# Editing a minibinder against an acyl-CoA thioesterase

The starting design was a helical minibinder of 67 residues that could not be placed confidently on its target, an acyl-CoA thioesterase from an unclassified Candidatus Frackibacter. All structures and outcomes here were predicted by computation, not measured.

Target: MINKELEEFILEDNMNTPYYDLLNIETVDLEEGLAKAKFVVKSELTNPYKSLHGGAIASLADMVMGVAIRTTNRKAVTVNFNIDYLAAGELLDTIIAEGEVIKNGKNLIFTEAQLYKERTKKIIARAKGTFMAQGPLLTD

Starting design: QPMSEYEMLLEIARLLIEAKKGNPSVLPRIRALLDAASPELRERMLDALRDNPADGFEEIIAAFEDQ

Structure prediction before any mutation:
């Protein structure tokens, strides 16, 4: 269960982040240590083969892992990011990403993300991230 | 000249995102694309609308489903 004030802050902050707007990322759900977001594969997110660009997939994965950390009232910066691309996404697909804090350590925070097509539940990528803690997100 | 299926996919993705931002002026164009699409492409478009709700989408979806 996430604190209401923290949830509202994260939702508003996500809506006002230009990069997330650029990628049409929508935050779907927030729980303590968990984040769910999505985007629709539009033209700007495609690679030269007209499939979903790996960079866009990585961006959504990084977003949900970072936001999952923020739901624990922490801010952090990425130290390491690894992603395995398992299947292609296609134009007009809706891609769901789910991020989870696996270990919320004092200095290092370990996360995972899974990305899949909403309609079919086909997994398109899995990611792992290590973040360095930078203090609390909200101080009051 | 009729739009290719690829061009229709590009257009519907753009319009869907615009509609989610609260722009109802795109709804007639969305309906026109659904009307012009093949049955298979239309179902993909309808699925995208179902997955990405916005004001006016329910009426559009209902118009293409048997009641």
């Amino acid at each position: 269960m996430i604190n209401k004030e923290l949830e509202e802050f994260i939702l508003e902050d996500n809506m006002n982040t230009p990069y997330y707007d650029l990628l049409n990322i929508e935050t779907v759900d927030l729980e303590e240590g968990l984040a769910k977001a999505k985007f629709v594969v539009k033209s700007e997110l495609t690679n030269p083969y007209k499939s979903l660009h790996g960079g866009a997939i990585a961006s959504l994965a990084d977003m949900v892992m970072g936001v999952a950390i923020r739901t624990t009232n922490r801010k952090a910066v990425t130290v390491n990011f690894n992603i395995d691309y398992l299947a292609a996404g296609e134009l007009l697909d809706t891609i769901i990403a789910e991020g989870e804090v696996i270990k919320n350590g004092k200095n290092l925070i370990f996360t995972e993300a899974q990305l899949y097509k909403e309609r079919t539940k086909k997994i398109i990528a899995r990611a792992k991230g290590t973040f360095m803690a930078q203090g609390p997100l909200l101080t009051d | 000249q009729p739009m290719s299926e690829y061009e229709m996919l590009l257009e519907i993705a753009r319009l869907l995102i615009e509609a989610k931002k609260g722009n109802p002026s795109v709804l007639p164009r969305i309906r026109a694309l659904l009307d012009a699409a093949s049955p298979e492409l239309r179902e993909r478009m309808l699925d995208a609308l179902r997955d990405n709700p916005a004001d006016g989408f329910e009426e559009i979806i209902a118009a293409f489903e048997d009641q």

Each round edited the best design so far, called the parent.

## Round 1: Leu9Lys+Asp51Glu

Without a reliable pose, neither Leu9 in the binder's first helix nor Asp51 in its third had assignable contacts. Prediction placed the double edit far above the start, and it became the parent.

Lys9 lay against target Leu91. Glu51 nestled among target Thr94, Glu118 and Arg119, despite sharing Glu118's charge. It hydrogen-bonded to Thr94 and the Arg119 backbone, and made a backbone hydrogen bond with target Lys38. This round could not separate the edits' contributions.

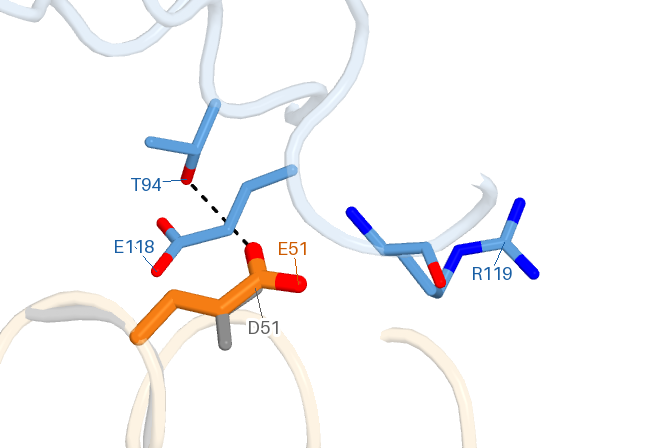
Asp51Glu, with the old side chain gray, the new one orange, and target Thr94, Glu118 and Arg119 blue. Each close-up shows one of several predicted models, with close polar atoms joined by dashes; some don't hold up in repeat predictions, and the text doesn't count them.

## Round 2: Lys20Arg

Lys20, in the first helix, formed a salt bridge with target Glu26, close to the positive target Lys38. The computed verdict was that arginine destabilized binding. Both interactions persisted, so the contacts did not explain the loss.

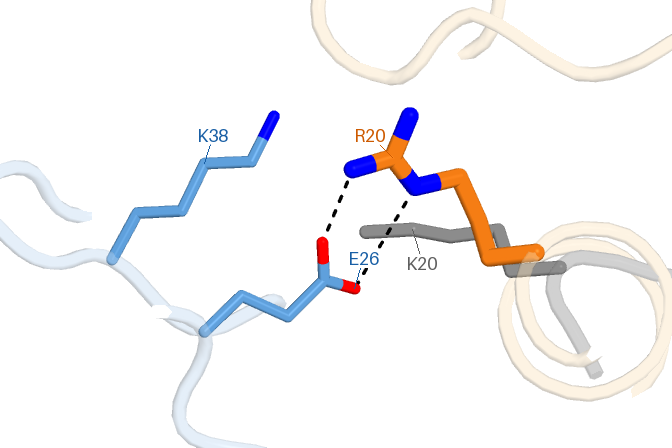
Lys20Arg beside target Glu26 and Lys38.

## Round 3: Lys9Arg

Lys9 rested on target Leu91. The arginine variant showed poorer predicted binding. Arg9 kept that contact and added a hydrogen bond to the Leu91 backbone, which evidently did not guarantee a gain.

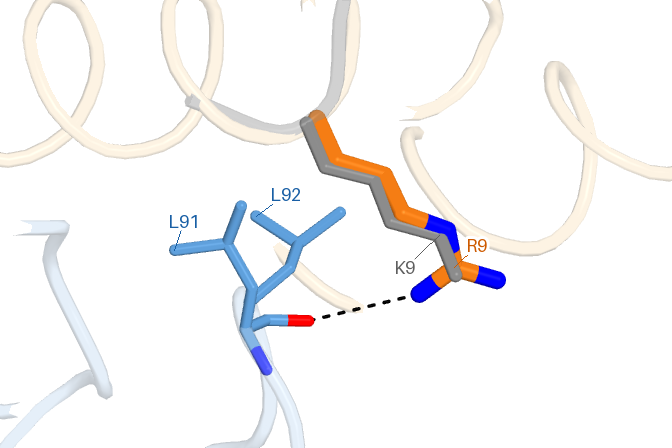
Lys9Arg with target Leu91 and Leu92.

## Round 4: Lys9Met+Lys20Tyr

These edits replaced the lysines that met target Leu91 and Glu26. Modelling placed the variant below the parent. The binder adopted a different pose, with Met9 against target Met132 and Gln134 and Tyr20 lacking a stable partner. Losing the salt bridge may have helped release the earlier pose.

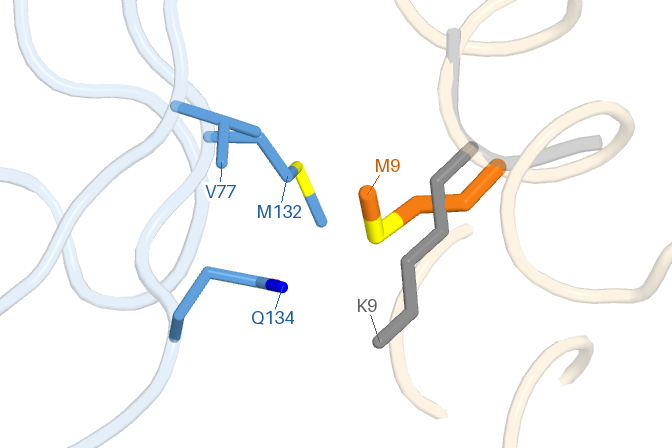
Lys9Met with target Val77, Met132 and Gln134, the old binder overlaid on the new pose.

## Round 5: Ile12Met+Arg14Glu

In the first helix, Ile12 touched target Leu92, while Arg14 had no lasting target contact. The pair was predicted to stabilize binding greatly and was carried forward.

Met12 stayed on Leu92, now joined by binder Lys9 and Ala13, and binder Arg44 gained a hydrogen bond to the target Leu91 backbone. Glu14 sat near target Glu44, seemingly a poor charge match. Flexible, unbranched methionine may have let the helix settle around Leu92, but neither edit was tested alone.

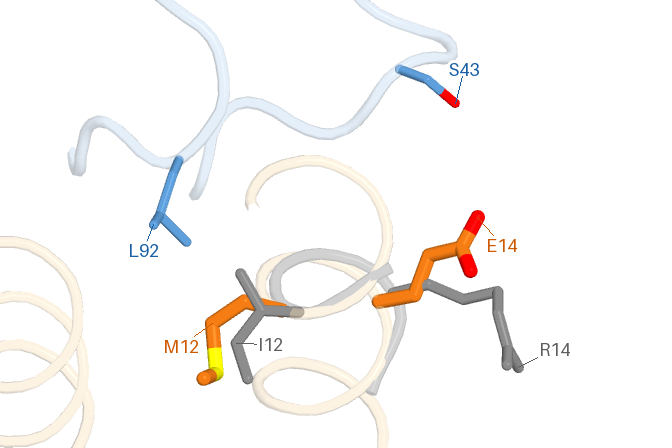
Ile12Met+Arg14Glu with target Ser43 and Leu92.

## Round 6: Lys9Arg+Asp47Asn

Lys9 lay across target Leu91 and Leu92, and Asp47, in the third helix, against target Arg119. The variant showed far poorer predicted binding. Arg9 only grazed the leucines, while Asn47 kept its contact. Removing a negative charge beside Arg119 may have compounded the cost of arginine seen earlier.

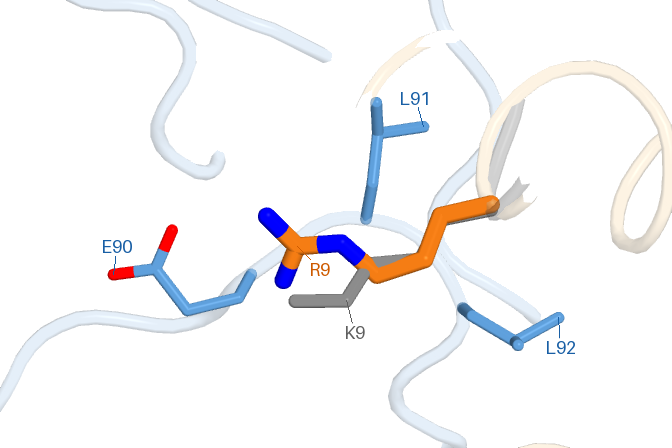
Lys9Arg near target Glu90, Leu91 and Leu92.

## Round 7: Ala13Leu+Lys20Arg

Ala13 fitted against target Lys42 and Leu92, and Lys20 paired with target Glu26. Prediction put the variant far below the parent.

Arg20 kept the salt bridge, and Leu13 additionally reached target Val41 and Leu91. Binder Leu10 moved from target Ser43 to Leu91, while binder Ile17 and Ala48 lost target Asn24 and Leu92, respectively. The added bulk probably displaced its neighbours, though Lys20Arg may have contributed to the loss.

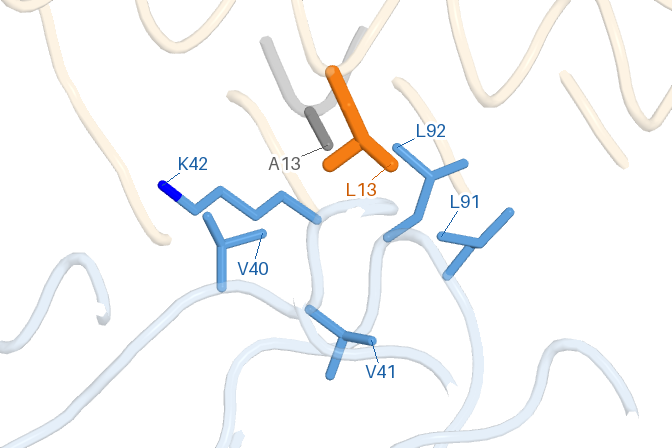
Ala13Leu among target Val40, Val41, Lys42, Leu91 and Leu92.

## Round 8: Glu14Ile+Lys20Arg

Glu14 sat near the like-charged target Glu44, and Lys20 bridged to target Glu26. The edits were computed to weaken binding. Ile14 found no steady partner, Arg20 kept the bridge, and binder Asn52 gained a hydrogen bond to target Lys38. Any relief of repulsion apparently failed to offset Lys20Arg.

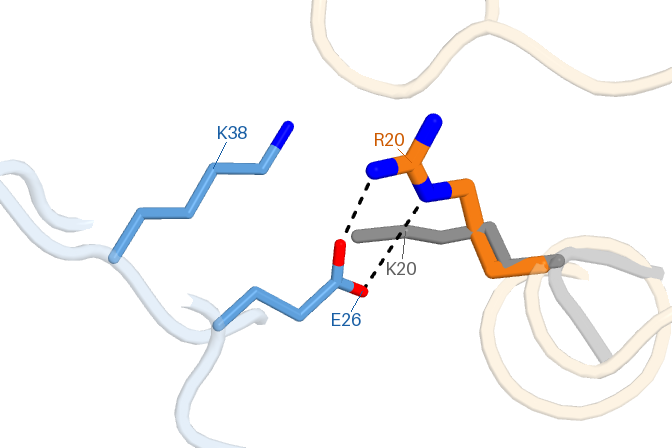
Lys20Arg with target Glu26 and Lys38.

## Round 9: Lys9Leu

This edit restored the original leucine where Lys9 touched target Leu91 and Leu92. The variant showed essentially unchanged predicted binding, and the parent was retained. Leu9 touched only Leu92, suggesting that a positive charge was dispensable here.

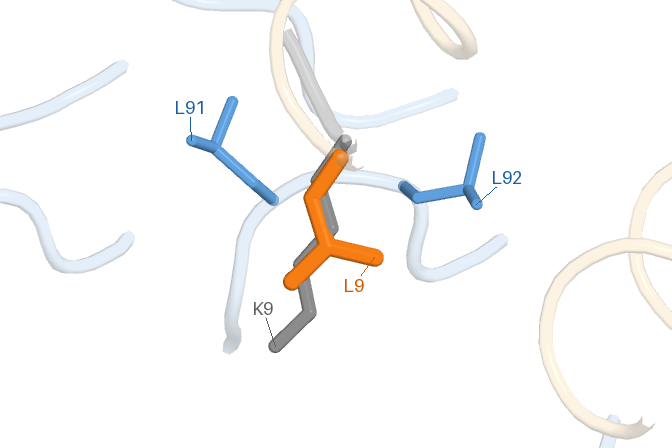
Lys9Leu beside target Leu91 and Leu92.

## Round 10: Lys9Leu+Glu51Asp

Lys9 covered the same target leucines, while Glu51 hydrogen-bonded to target Thr94 and the Arg119 backbone. Modelling placed the double reversal far below the parent.

Leu9 touched both leucines. Asp51 gained a salt bridge with Arg119 but lost those hydrogen bonds, and binder Ala13 left target Leu92. Because Lys9Leu alone was neutral, the shorter acid was the likelier cause.

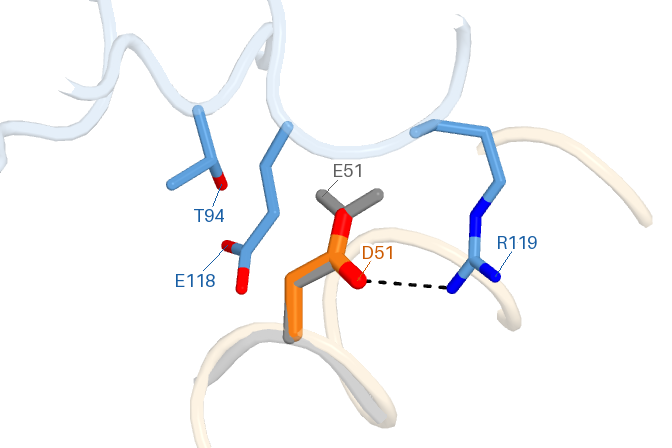
Glu51Asp with target Thr94, Glu118 and Arg119.

## Round 11: Ala48Arg+Glu51Lys

In the third helix, Ala48 touched target Leu92, and Glu51 engaged target Thr94, Glu118 and Arg119. The computed verdict was a large loss of binding. No reliable pose remained. Long, positive side chains may have crowded the site and repelled Arg119.

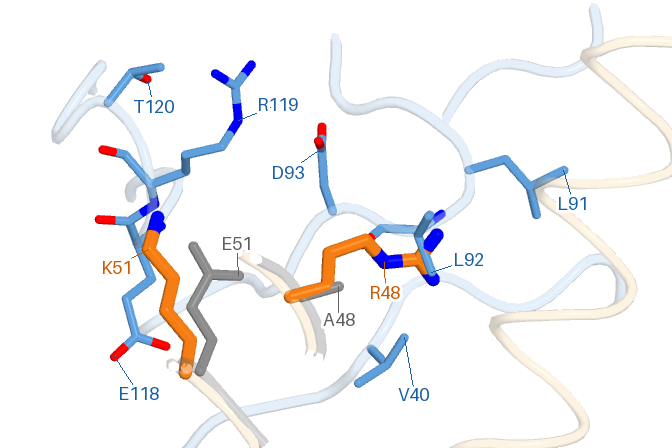
Ala48Arg+Glu51Lys overlaid on the parent's pose, near target Leu92, Asp93, Glu118 and Arg119.

## Round 12: Asn52Glu

Asn52, in a binder loop, hydrogen-bonded to target Thr94. The variant showed much poorer predicted binding and could no longer be placed with confidence. Glutamate is longer, charged and lacks the amide's hydrogen-bond donor, any of which might have mattered beside binder Glu51.

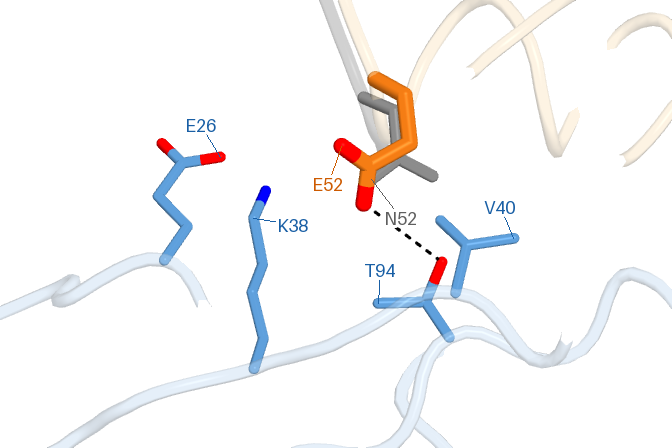
Asn52Glu with target Glu26, Lys38, Val40 and Thr94.

## Round 13: Ile17Thr

Ile17, in the first helix, leaned on target Asn24 and Lys42. Prediction ranked the edit below the parent. Thr17 kept both contacts, and binder Lys20 was no longer close to target Lys38. The smaller, polar side chain may have covered the patch less well.

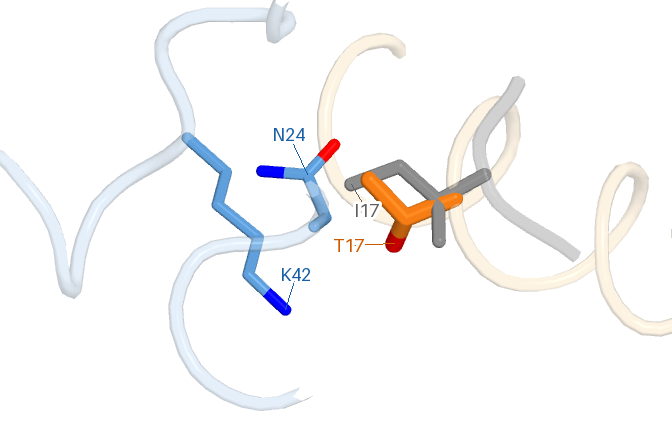
Ile17Thr beside target Asn24 and Lys42.

## Round 14: Arg44Glu

Arg44, in the third helix, formed salt bridges with target Glu90 and Asp93 and hydrogen-bonded to the Leu91 backbone, near target Arg119. The charge reversal was computed to be roughly neutral and was not adopted. The new glutamate lost those bonds and sat near the negative Asp93, so the bonds apparently contributed little overall.

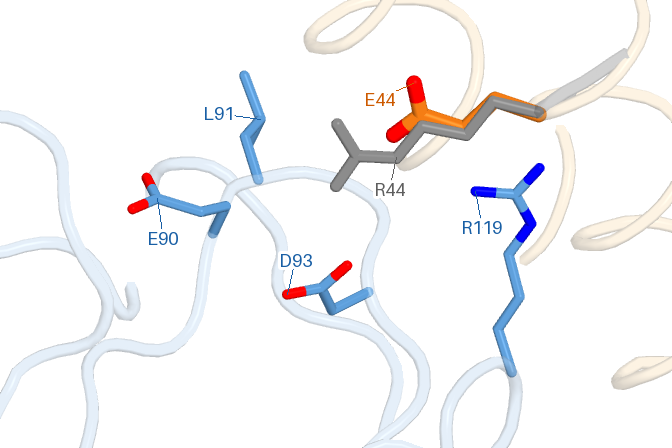
Arg44Glu with target Glu90, Leu91, Asp93 and Arg119.

## Round 15: Glu51Gln

Glu51 bonded to target Thr94 and the Arg119 backbone, close to the negative Glu118. The glutamine variant showed poorer predicted binding. Gln51 kept the bonds to target Lys38 and Thr94 but lost Arg119, a contact that seemingly outweighed the repulsion from Glu118.

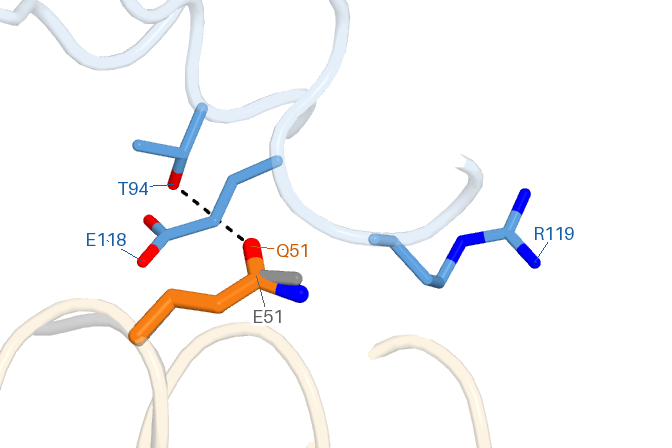
Glu51Gln beside target Thr94, Glu118 and Arg119.

## Round 16: Ala13Ile

Ala13 sat against target Lys42 and Leu92. Modelling put the isoleucine variant below the parent. Ile13 added target Val40 and Leu91, and binder Leu10 also reached Leu91. However, binder Lys9 lost both target leucines and Ile17 lost target Asn24, again suggesting too little room for bulk.

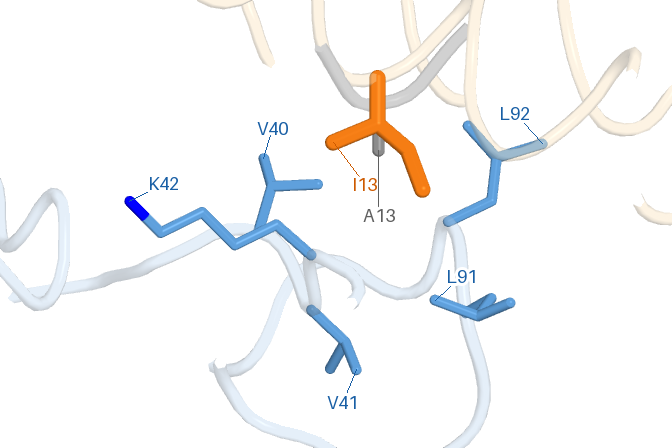
Ala13Ile among target Val40, Val41, Lys42, Leu91 and Leu92.

## Round 17: Leu10Glu+Asn52Val

Leu10, in the first helix, touched target Ser43, and Asn52 bonded to target Thr94. The pair was predicted to destabilize binding severely.

Glu10 hydrogen-bonded to Ser43, but Val52 only brushed target Val40 and Thr94, and binder Arg44 lost its bond to target Leu91. Valine's inability to replace the amide's hydrogen bond was a plausible cause, though neither edit was isolated.

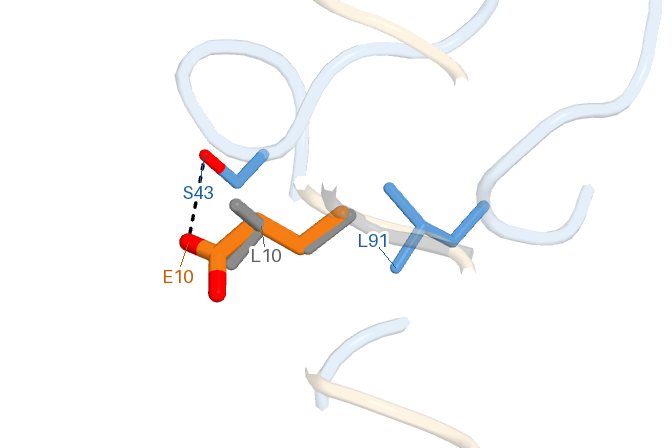
Leu10Glu with target Ser43 and Leu91.

## Round 18: Glu51Asp

Glu51 reached both target Thr94 and the Arg119 backbone. The aspartate variant showed far poorer predicted binding. As in round 10, Asp51 traded those hydrogen bonds for an Arg119 salt bridge, and a new backbone bond between binder Asp47 and Arg119 did not compensate. With charge unchanged, reach was probably decisive.

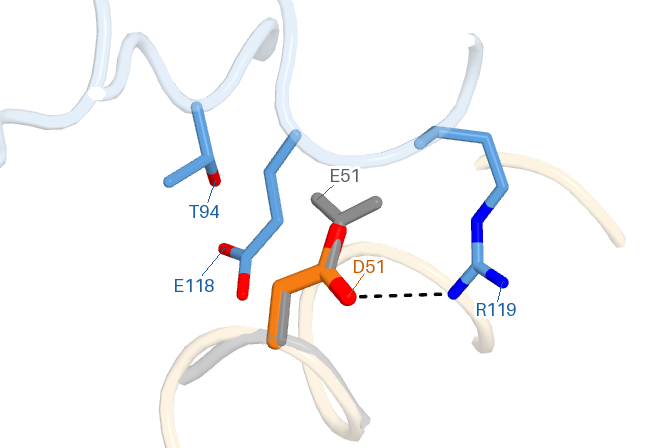
Glu51Asp near target Thr94, Glu118 and Arg119.

## Round 19: Leu10Ser

Leu10 rested against Ser43 in a target loop. Prediction placed the edit above the parent, and it was kept. Ser10 hydrogen-bonded to Ser43, although binder Ala13 lost contact with target Leu92. A small hydroxyl side chain probably suited this polar partner better than leucine did.

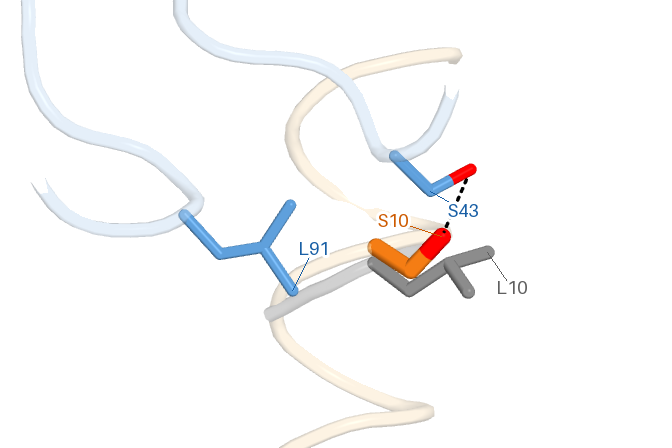
Leu10Ser beside target Ser43 and Leu91.

## Leu9Lys+Leu10Ser+Ile12Met+Arg14Glu+Asp51Glu

The best design combined the edits of rounds 1, 5 and 19. It had a confidently modelled interface and was predicted to bind far better than the start.

Final design: QPMSEYEMKSEMAELLIEAKKGNPSVLPRIRALLDAASPELRERMLDALRENPADGFEEIIAAFEDQ

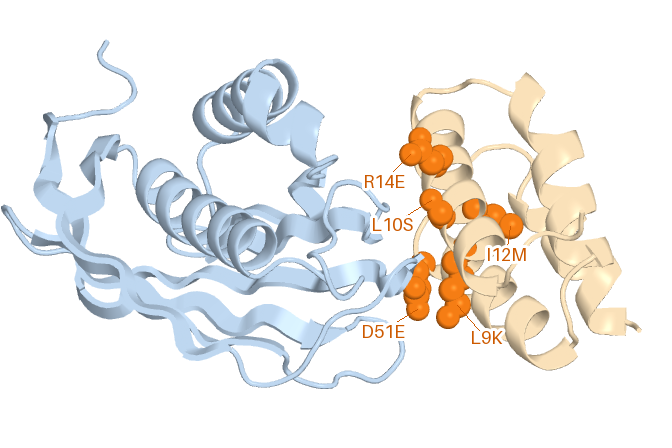
The final complex, with the target pale blue, the binder pale orange, and side chains that differ from the start as orange spheres.

The predictions favored a polar anchor at target Thr94: glutamate at binder position 51, long enough to reach the Arg119 backbone too, and asparagine at 52. Around target Leu92, they favored Met12 (introduced together with Glu14), Ala48 (replaced only in a double edit), and lysine or leucine at 9. Along the first helix, they preferred serine at 10 for target Ser43, a small alanine at 13 and a hydrophobic isoleucine at 17 against target Lys42, and lysine at 20 for target Glu26. Binder position 44 tolerated charge reversal.

They disfavored arginine at 9 or 20, bulk at 13, threonine at 17, a shorter or uncharged side chain at 51, and glutamate at 52. Extra contacts were no help when they came at the expense of the fit around target Thr94.